# Side-chain replacements in a nanobody against an HPr domain-containing protein

The target was a bacterial HPr domain-containing protein.

Target sequence, possibly a single domain of the protein: MVSKKVKIINPSGLHLRTATVLSNSVLKYDAKLQFAYEKNNFKGVVNLKSILNIVAAGVIQGQEIVITSEGPEEREALAAAVAAIENGLGEMDKNKNL

Starting nanobody, numbered sequentially along the chain: EVQLVESGGGLVQPGGSLTLSCAASGFTSPPFFMAWYRQAPGKKRELVAGILIFGIAKYMDSVKGRFTISRDNAKNSVYLQMNSLRAEDTAVYYCATARRSDGYFDVKNPKPDLWGQGTLVTVSS

A model of the two together, with the target as the first chain:
Amino acid sequence: MVSKKVKIINPSGLHLRTATVLSNSVLKYDAKLQFAYEKNNFKGVVNLKSILNIVAAGVIQGQEIVITSEGPEEREALAAAVAAIENGLGEMDKNKNL
Amino acid sequence: EVQLVESGGGLVQPGGSLTLSCAASGFTSPPFFMAWYRQAPGKKRELVAGILIFGIAKYMDSVKGRFTISRDNAKNSVYLQMNSLRAEDTAVYYCATARRSDGYFDVKNPKPDLWGQGTLVTVSS
């Protein structure tokens, strides 16, 4: 099992469109991917291969999450998810800094 | 100074339960990874259970379903609830942390940066 803490940088956070981008980035990999979050009184663990579960978590811009990946392709899958997030999930100009 | 102090070890019968506690002092923020290791006489130290900052846990196969790791980030503490104890669980149990999270982290090979002194658990009839 490998993991990385990442910050959500895109303006809309994880909603339908951006959750689809994130989920699609990892669908092809032979690995179980989850993210964990803690915000206010809410804690949860979400399956990255489930768009609806991602949206239900209500993750917003600036929030930190921890992604875990476990399986034969765990490193490649984690790297793909992190790259998708760091690139703004299709919602940000790559040249902008926040 | 940062320190890890384990407690809760002791003598218990097979099938019994113990709760181990580890207090992390001197930390300004919760460690990214906290874990319990154990070392039986004549054996290598092995990862028993680890827990990431937001609660995802990993267990060695032999303790899965019997042991539960948890953490309290407000107290910088980690706990190991040990149920259905067996003679082979007899070991010195160590609390460990990995504080940095700026890279990719291998939960199965976490390379802890701080260790406690250990607490002895003896399971005997």

All structures and effects on binding were computed rather than measured.

1. The Y104V variant was predicted to outperform the starting nanobody in binding, and it became the working design. In the binder's CDR3 loop, Tyr104 had lain against the target's strand residue Lys4 and helix residues Leu78, Ala79 and Val82. Valine kept only Leu78 from that set and added target Val2. A compact, branched hydrophobic group probably fitted between strand and helix more comfortably than a long ring with a polar tip.

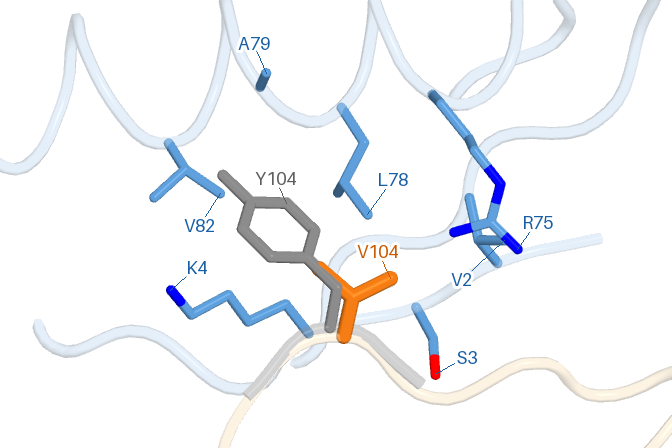
Y104V, with the old side chain in gray, the new one in orange, and target residues including Val2, Lys4, Leu78, Ala79 and Val82 in blue. These views use one predicted model apiece and draw its polar contacts as dashes; some don't hold up in repeat predictions, and the text doesn't count them.

2. Following A57P in CDR2, the binder was expected to hold the target about as tightly as the working design, so Ala57 stayed. Both alanine and proline only grazed target Met1, although neighboring binder Ile56 lost its contact with that methionine. Proline restricts the backbone, and here the restriction appeared to be tolerated without offering any benefit.

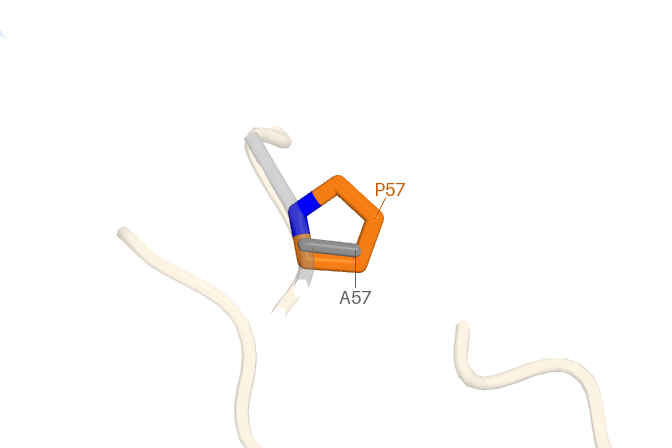
A57P, with no target residue near enough to be drawn.

3. Predicted affinity declined with F54M, and the replacement was dropped. The ring of Phe54 in CDR2 had covered target Ala36, Tyr37, Glu38 and Val66, whereas methionine reached only Ala36 and Val66. A thin, flexible chain was probably a poor substitute for a flat ring on these strands. Binder Arg100 also came against target Lys5, bringing two positive charges together, which may have added to the cost.

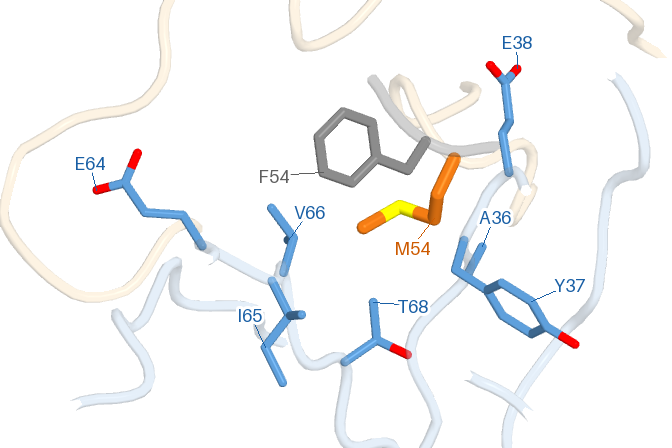
F54M among target residues including Ala36, Tyr37, Glu38 and Val66.

4. The variant combining F54L and F105H fell far below the working design in predicted binding and was discarded. Binder Phe54 had covered the patch around target Ala36 and Val66, while the backbone of Phe105 in CDR3 had hydrogen-bonded to that of target Ser3. The variant could not be placed reliably, so its contacts were unknown. Losing the ring at 54 was a plausible cause, given step 3, but the histidine could also have contributed.

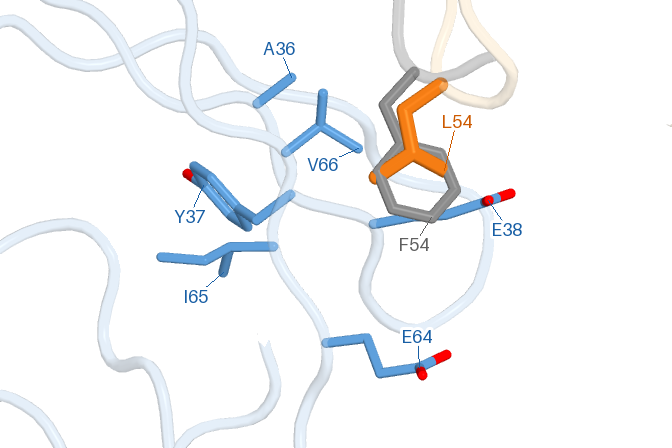
F54L, shown with target Ala36, Tyr37, Glu38, Glu64, Ile65 and Val66.

5. After I56F and D106Q, the binder was predicted to bind far less tightly, and neither replacement was kept. Ile56 in CDR2 had nestled among target Met1, Ala36, Val45 and Thr68, and Asp106 in CDR3 had formed a salt bridge with target Arg75. No dependable arrangement emerged for the new complex. Phenylalanine may have crowded the first site, and neutral glutamine could not supply the charge at the second, but these effects were not separated.

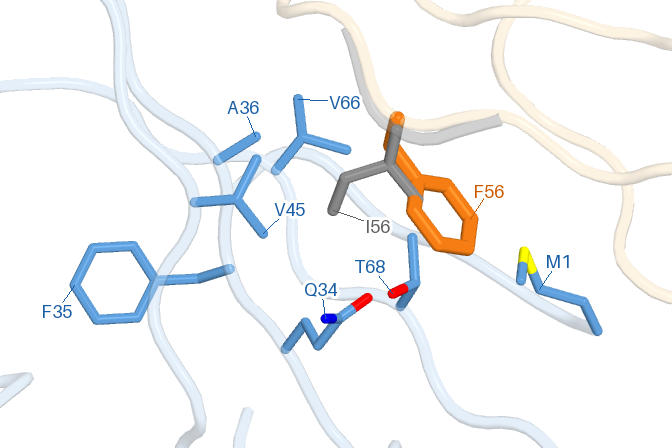
I56F, with the variant laid onto the earlier design's pose beside target residues including Met1, Ala36, Val45 and Thr68.

6. Computed affinity improved with I53L and A98D, and both entered the working design. In CDR2, Ile53 had brushed target Val66, and leucine lightly touched both Val66 and Lys5. Binder position 98, in CDR3, had no lasting target contact before or after. The clearest gain was at binder Leu52, which settled against target Ser3 and Val66. This suggested a subtle adjustment of the loops, for which neither replacement alone could be credited.

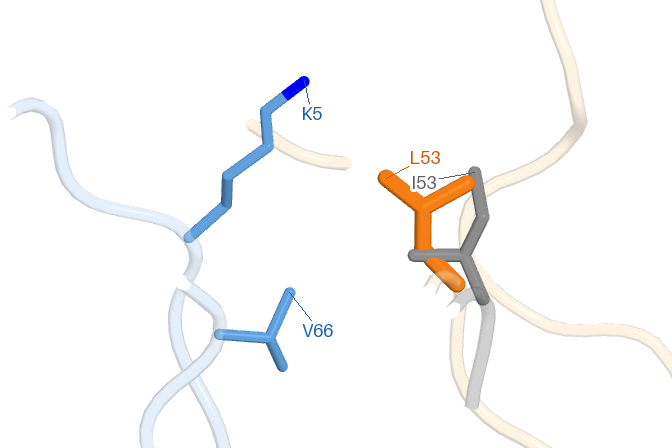
I53L beside target Lys5 and Val66.

7. The F105M and V107I variant underperformed the working design by a wide margin in modelled binding and was set aside. Both CDR3 positions kept their backbone hydrogen bonds, 105 with target Ser3 and 107 with target Met1. Met105 exchanged the ring's packing on Ser3 for another hydrogen bond, and Ile107 still leaned on Met1. Elsewhere, binder Leu52, Ile56 and Asn73 lost contacts with target Ser3, Met1 and Glu38, respectively, while binder Phe32 and Lys58 gained some. Preserving the backbone pairing was apparently not enough.

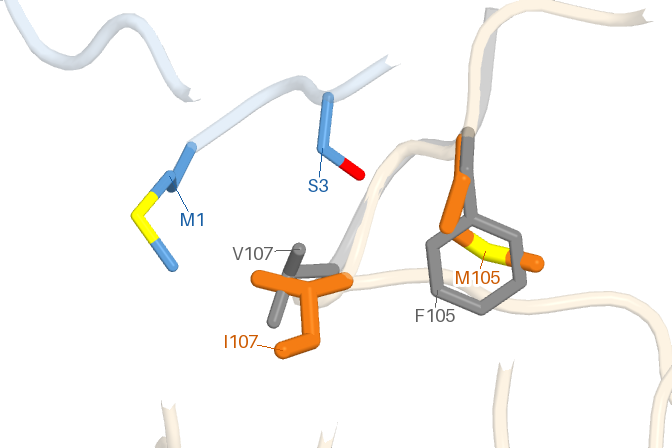
F105M and V107I with target Met1 and Ser3.

8. With F105V alone, the binder was expected to bind about as tightly as the working design, which retained Phe105. Valine preserved the backbone bond to target Ser3 but no longer rested against that residue. Binder Phe32 gained contact with target Ser3 and Lys4, perhaps compensating. As in step 7, binder Ile56 left target Met1 and binder Asn73 lost its hydrogen bond to target Glu38, so those losses alone were unlikely to explain the earlier drop.

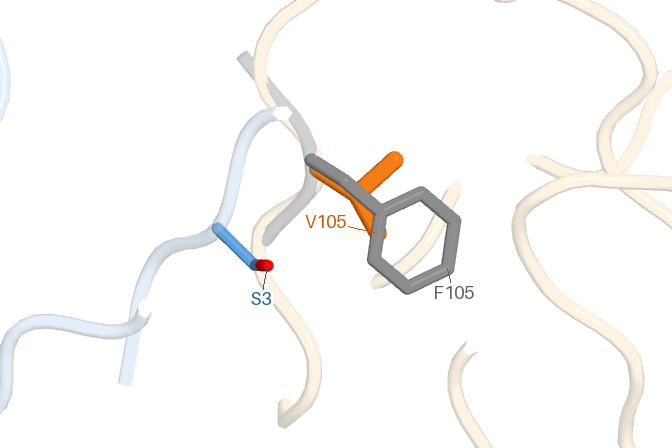
F105V next to target Ser3.

9. Predicted affinity dropped sharply with G103A, so the glycine in CDR3 remained. Either residue made only glancing contact with target Ser3 and Lys4. Binder Leu52 came away from target Ser3, while binder Phe32 and Lys58 gained contacts with target Lys4 and Met1, respectively. The direct contacts did not explain so large a loss. Glycine can adopt backbone angles that strain other residues, and the loop may have needed that freedom.

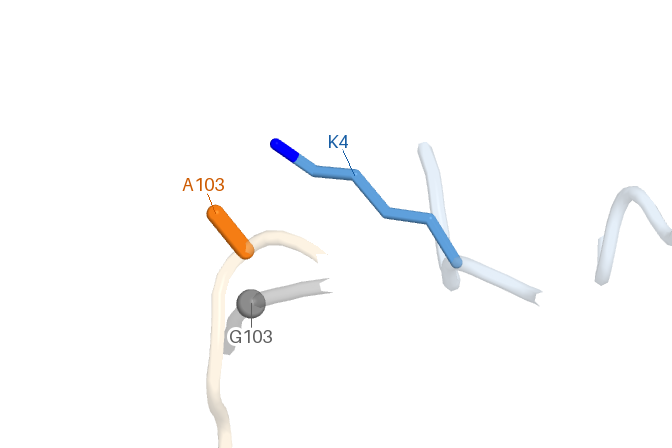
G103A next to target Lys4.

10. The V107M variant trailed the working design in predicted binding and was not carried forward. Like valine, the new methionine lay against target Met1 and hydrogen-bonded to its backbone. However, binder Leu52 lost its hold on target Ser3 and Val66, and binder Ile56 separated from target Met1. The longer side chain may have disturbed the seating of CDR2, at a cost that new contacts from binder Lys58, Arg71 and Asp106 did not repay.

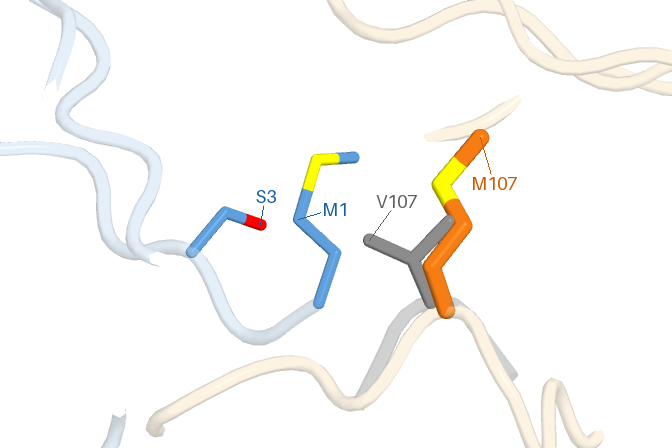
V107M with target Met1 and Ser3.

11. Following I56D, the binder was predicted to hold the target far more weakly, and Ile56 was retained. Isoleucine had occupied the largely nonpolar patch formed by target Met1, Ala36, Val45 and Thr68, whereas the aspartate variant had no trustworthy bound position. Burying a carboxylate strips away its water, and this patch had no positive charge to compensate, which probably explained the result.

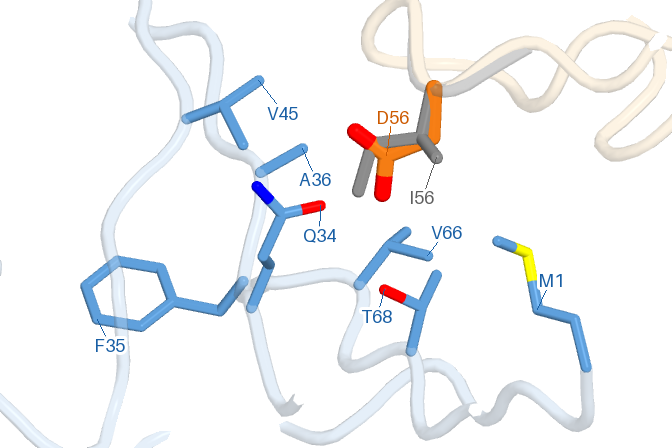
I56D, with the variant superimposed on the earlier design's pose near target residues including Met1, Ala36, Val45 and Thr68.

12. Computed affinity showed no real change with F32Y in CDR1, and the working design stayed as it was. Phenylalanine had touched target Lys5 and Val66. Tyrosine kept Val66, gave up Lys5 and formed a hydrogen bond to target Ser3. The exchange seemed about even, as often happens when a new hydrogen bond merely takes the place of bonds to water.

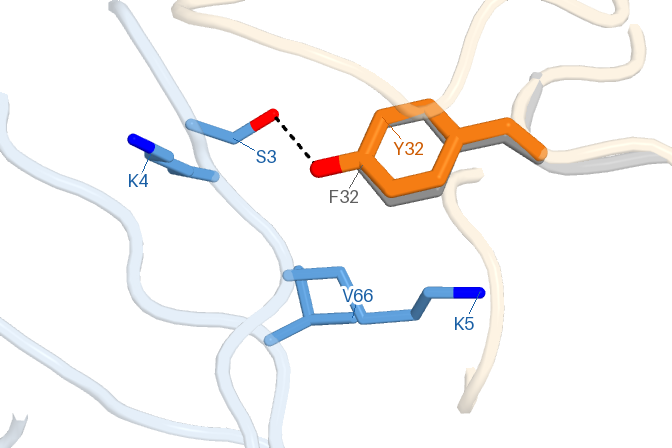
F32Y with target Ser3, Lys4, Lys5 and Val66.

13. The F105T variant was predicted to bind less well than the working design and was rejected. Threonine maintained the backbone bond to target Ser3 but lost the ring's contact with it, much as valine had in step 8, and the shifts elsewhere were similar too. The contacts therefore did little to distinguish the two outcomes. Because threonine resembles valine with a hydroxyl in place of a methyl group, the comparison suggested that binder position 105 preferred a nonpolar side chain.

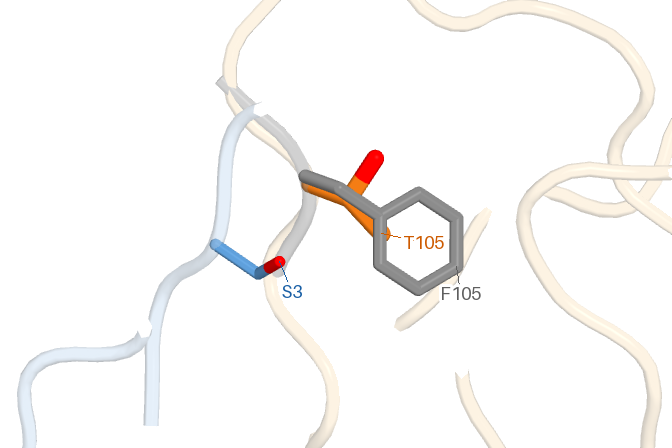
F105T beside target Ser3.

14. After V104Y, which restored the starting residue, the binder was expected to bind far less tightly, so Val104 stayed. Valine had sat against target Val2 and Leu78. Tyrosine abandoned Val2 and spread over target Lys4, Leu78 and Ala79, while binder Leu52 and Ile56 lost their respective contacts with target Ser3 and Met1. As in step 1, the smaller residue appeared to fit better even though the larger one touched more of the target.

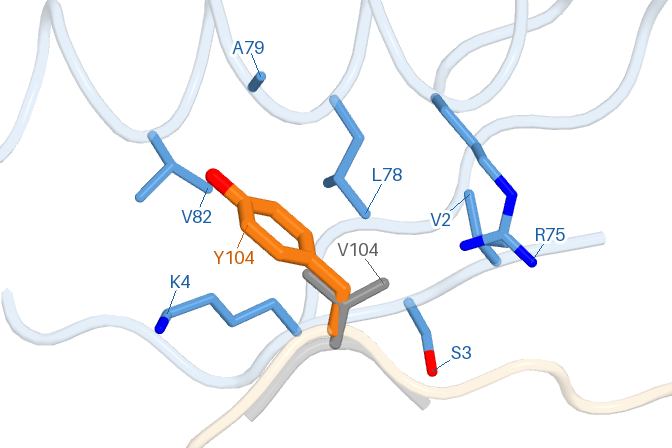
V104Y among target residues including Val2, Lys4, Leu78 and Ala79.

15. Modelled affinity fell steeply with L52R and L53Y, and both CDR2 leucines were kept. Leu52 had rested on target Ser3 and Val66, and Leu53 had skimmed target Lys5 and Val66. The variant's placement was too uncertain to reveal new contacts. Arginine may have brought an unwelcome charge near Val66 and Lys5, or either larger side chain may have crowded the interface, but the individual effects remained unknown.

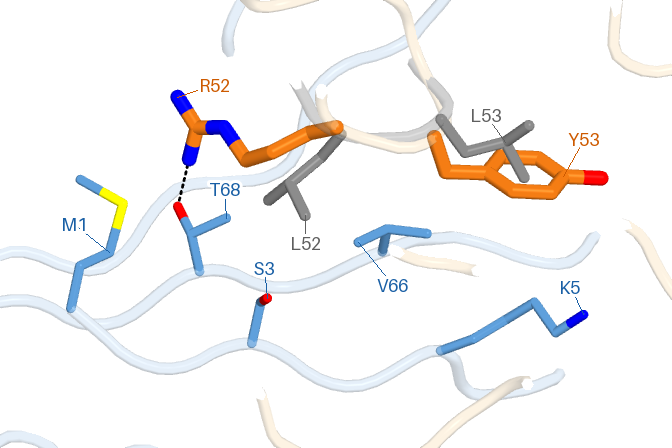
L52R and L53Y with target Met1, Ser3, Lys5, Val66 and Thr68.

16. The S101T variant surpassed the working design in predicted binding and took its place. At this CDR3 position, serine and threonine both lay just within reach of target Lys5, and no contacts changed elsewhere, so the contacts left the gain unexplained. Threonine's extra methyl group and branched shape could have steadied the loop or improved the fit beside the lysine.

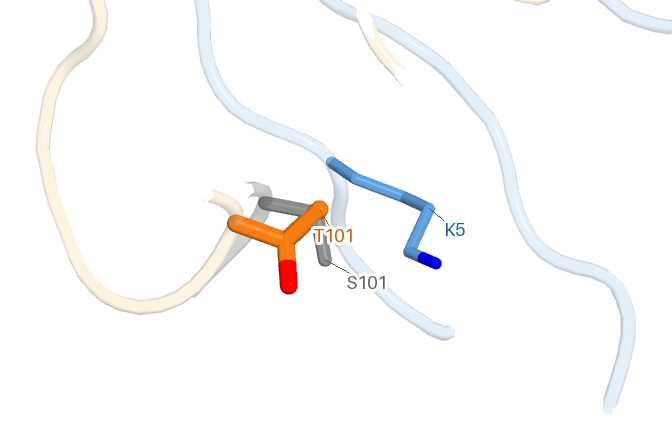
S101T beside target Lys5.

17. Following G103E and F105V, the binder was predicted to bind less tightly, and the pair was dropped. Glu103, like glycine, only brushed target Ser3 and Lys4, while Val105 kept the backbone bond to Ser3 without the ring's packing. Since F105V had been neutral in an earlier working design, losing the glycine was the likelier cause. Bulk alone seemed an inadequate explanation, because the smaller alanine had produced a larger decline in step 9.

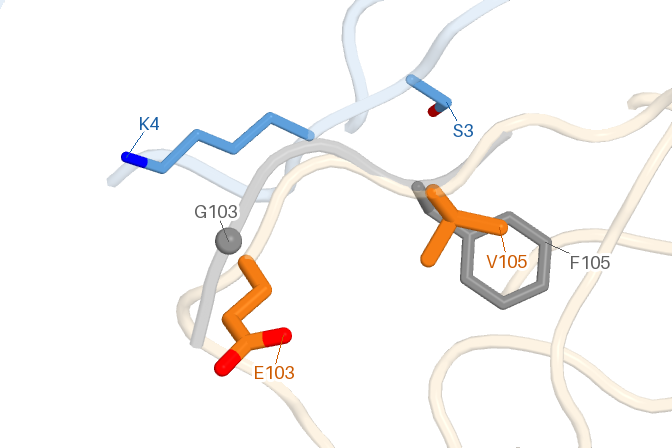
G103E and F105V with target Ser3 and Lys4.

18. Predicted affinity rose with K58H, which joined the working design. Lys58 in CDR2 had formed a salt bridge with target Glu70, whereas histidine made no persistent target contact. Binder Lys108, in CDR3, took over the pairing with Glu70, and binder Ile56 lost contact with target Met1. Removing one of two lysines near the same glutamate may have eased repulsion between them while leaving the acid a partner.

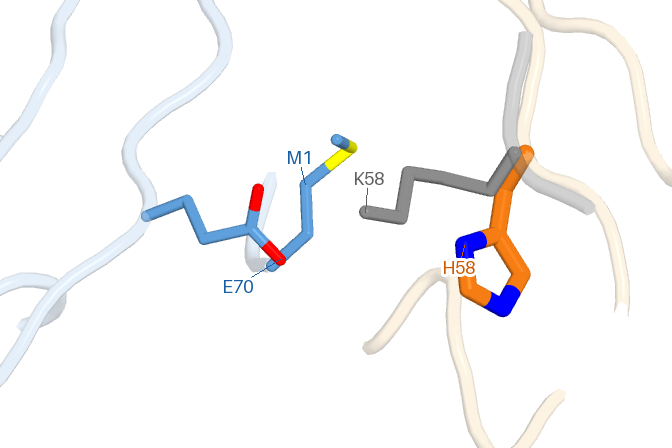
K58H with target Met1 and Glu70.

19. The K108N variant roughly matched the working design in predicted binding, so Lys108 remained. Asparagine gave up the salt bridge to target Glu70 and made only faint contact with target Met1. That bridge therefore seemed to contribute little, as is common for charge pairs exposed to water. It also suggested that the gain in step 18 owed more to replacing binder Lys58 than to forming the new bridge.

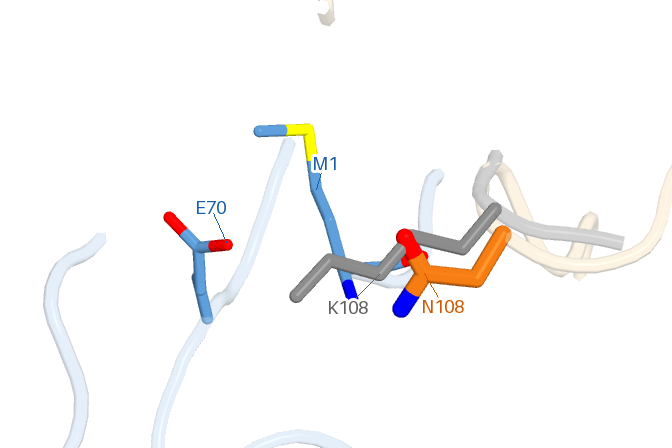
K108N with target Met1 and Glu70.

The best design overall was the one reached in step 18, carrying I53L, K58H, A98D, S101T and Y104V. It was predicted to bind far better than the starting nanobody, and its interface was modelled with confidence.

Final sequence: EVQLVESGGGLVQPGGSLTLSCAASGFTSPPFFMAWYRQAPGKKRELVAGILLFGIAHYMDSVKGRFTISRDNAKNSVYLQMNSLRAEDTAVYYCATDRRTDGVFDVKNPKPDLWGQGTLVTVSS

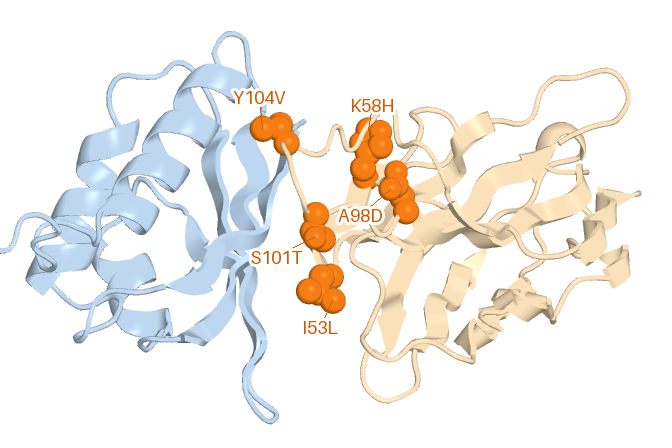
The whole final complex, with the target in pale blue, the binder in pale orange and the side chains that differ from the start as orange spheres.

The predictions favored a binder that laid well-fitted nonpolar side chains across the target's strands. In CDR2, that meant an aromatic Phe54 over target Ala36, Tyr37, Glu38, Ile65 and Val66, and a branched Ile56 against target Ala36, Val45 and Thr68. Binder Phe32, Leu52 and Leu53 gathered around target Val66, with tyrosine an acceptable alternative at 32. Every modelled loss of the contact between binder Leu52 and target Ser3 accompanied weaker predicted binding, although it was never isolated as the cause.

In CDR3, the predictions favored a compact Val104 against target Val2 and Leu78, glycine at 103, and threonine at 101 beside target Lys5. Binder positions 105 and 107 paired their backbones with target Ser3 and Met1, and did best with phenylalanine or valine at 105 and valine at 107. A salt bridge to target Glu70 appeared dispensable, and histidine was preferred to lysine at binder position 58.

The predictions argued against methionine at binder position 54 or 107, aspartate at 56, losing the glycine at 103, tyrosine at 104 and threonine at 105. They also strongly disfavored F54L with F105H, I56F with D106Q, F105M with V107I, and L52R with L53Y, each tested only as a pair. Overall, they favored side chains matched in shape and polarity to their patch of the target over those that simply made more contacts.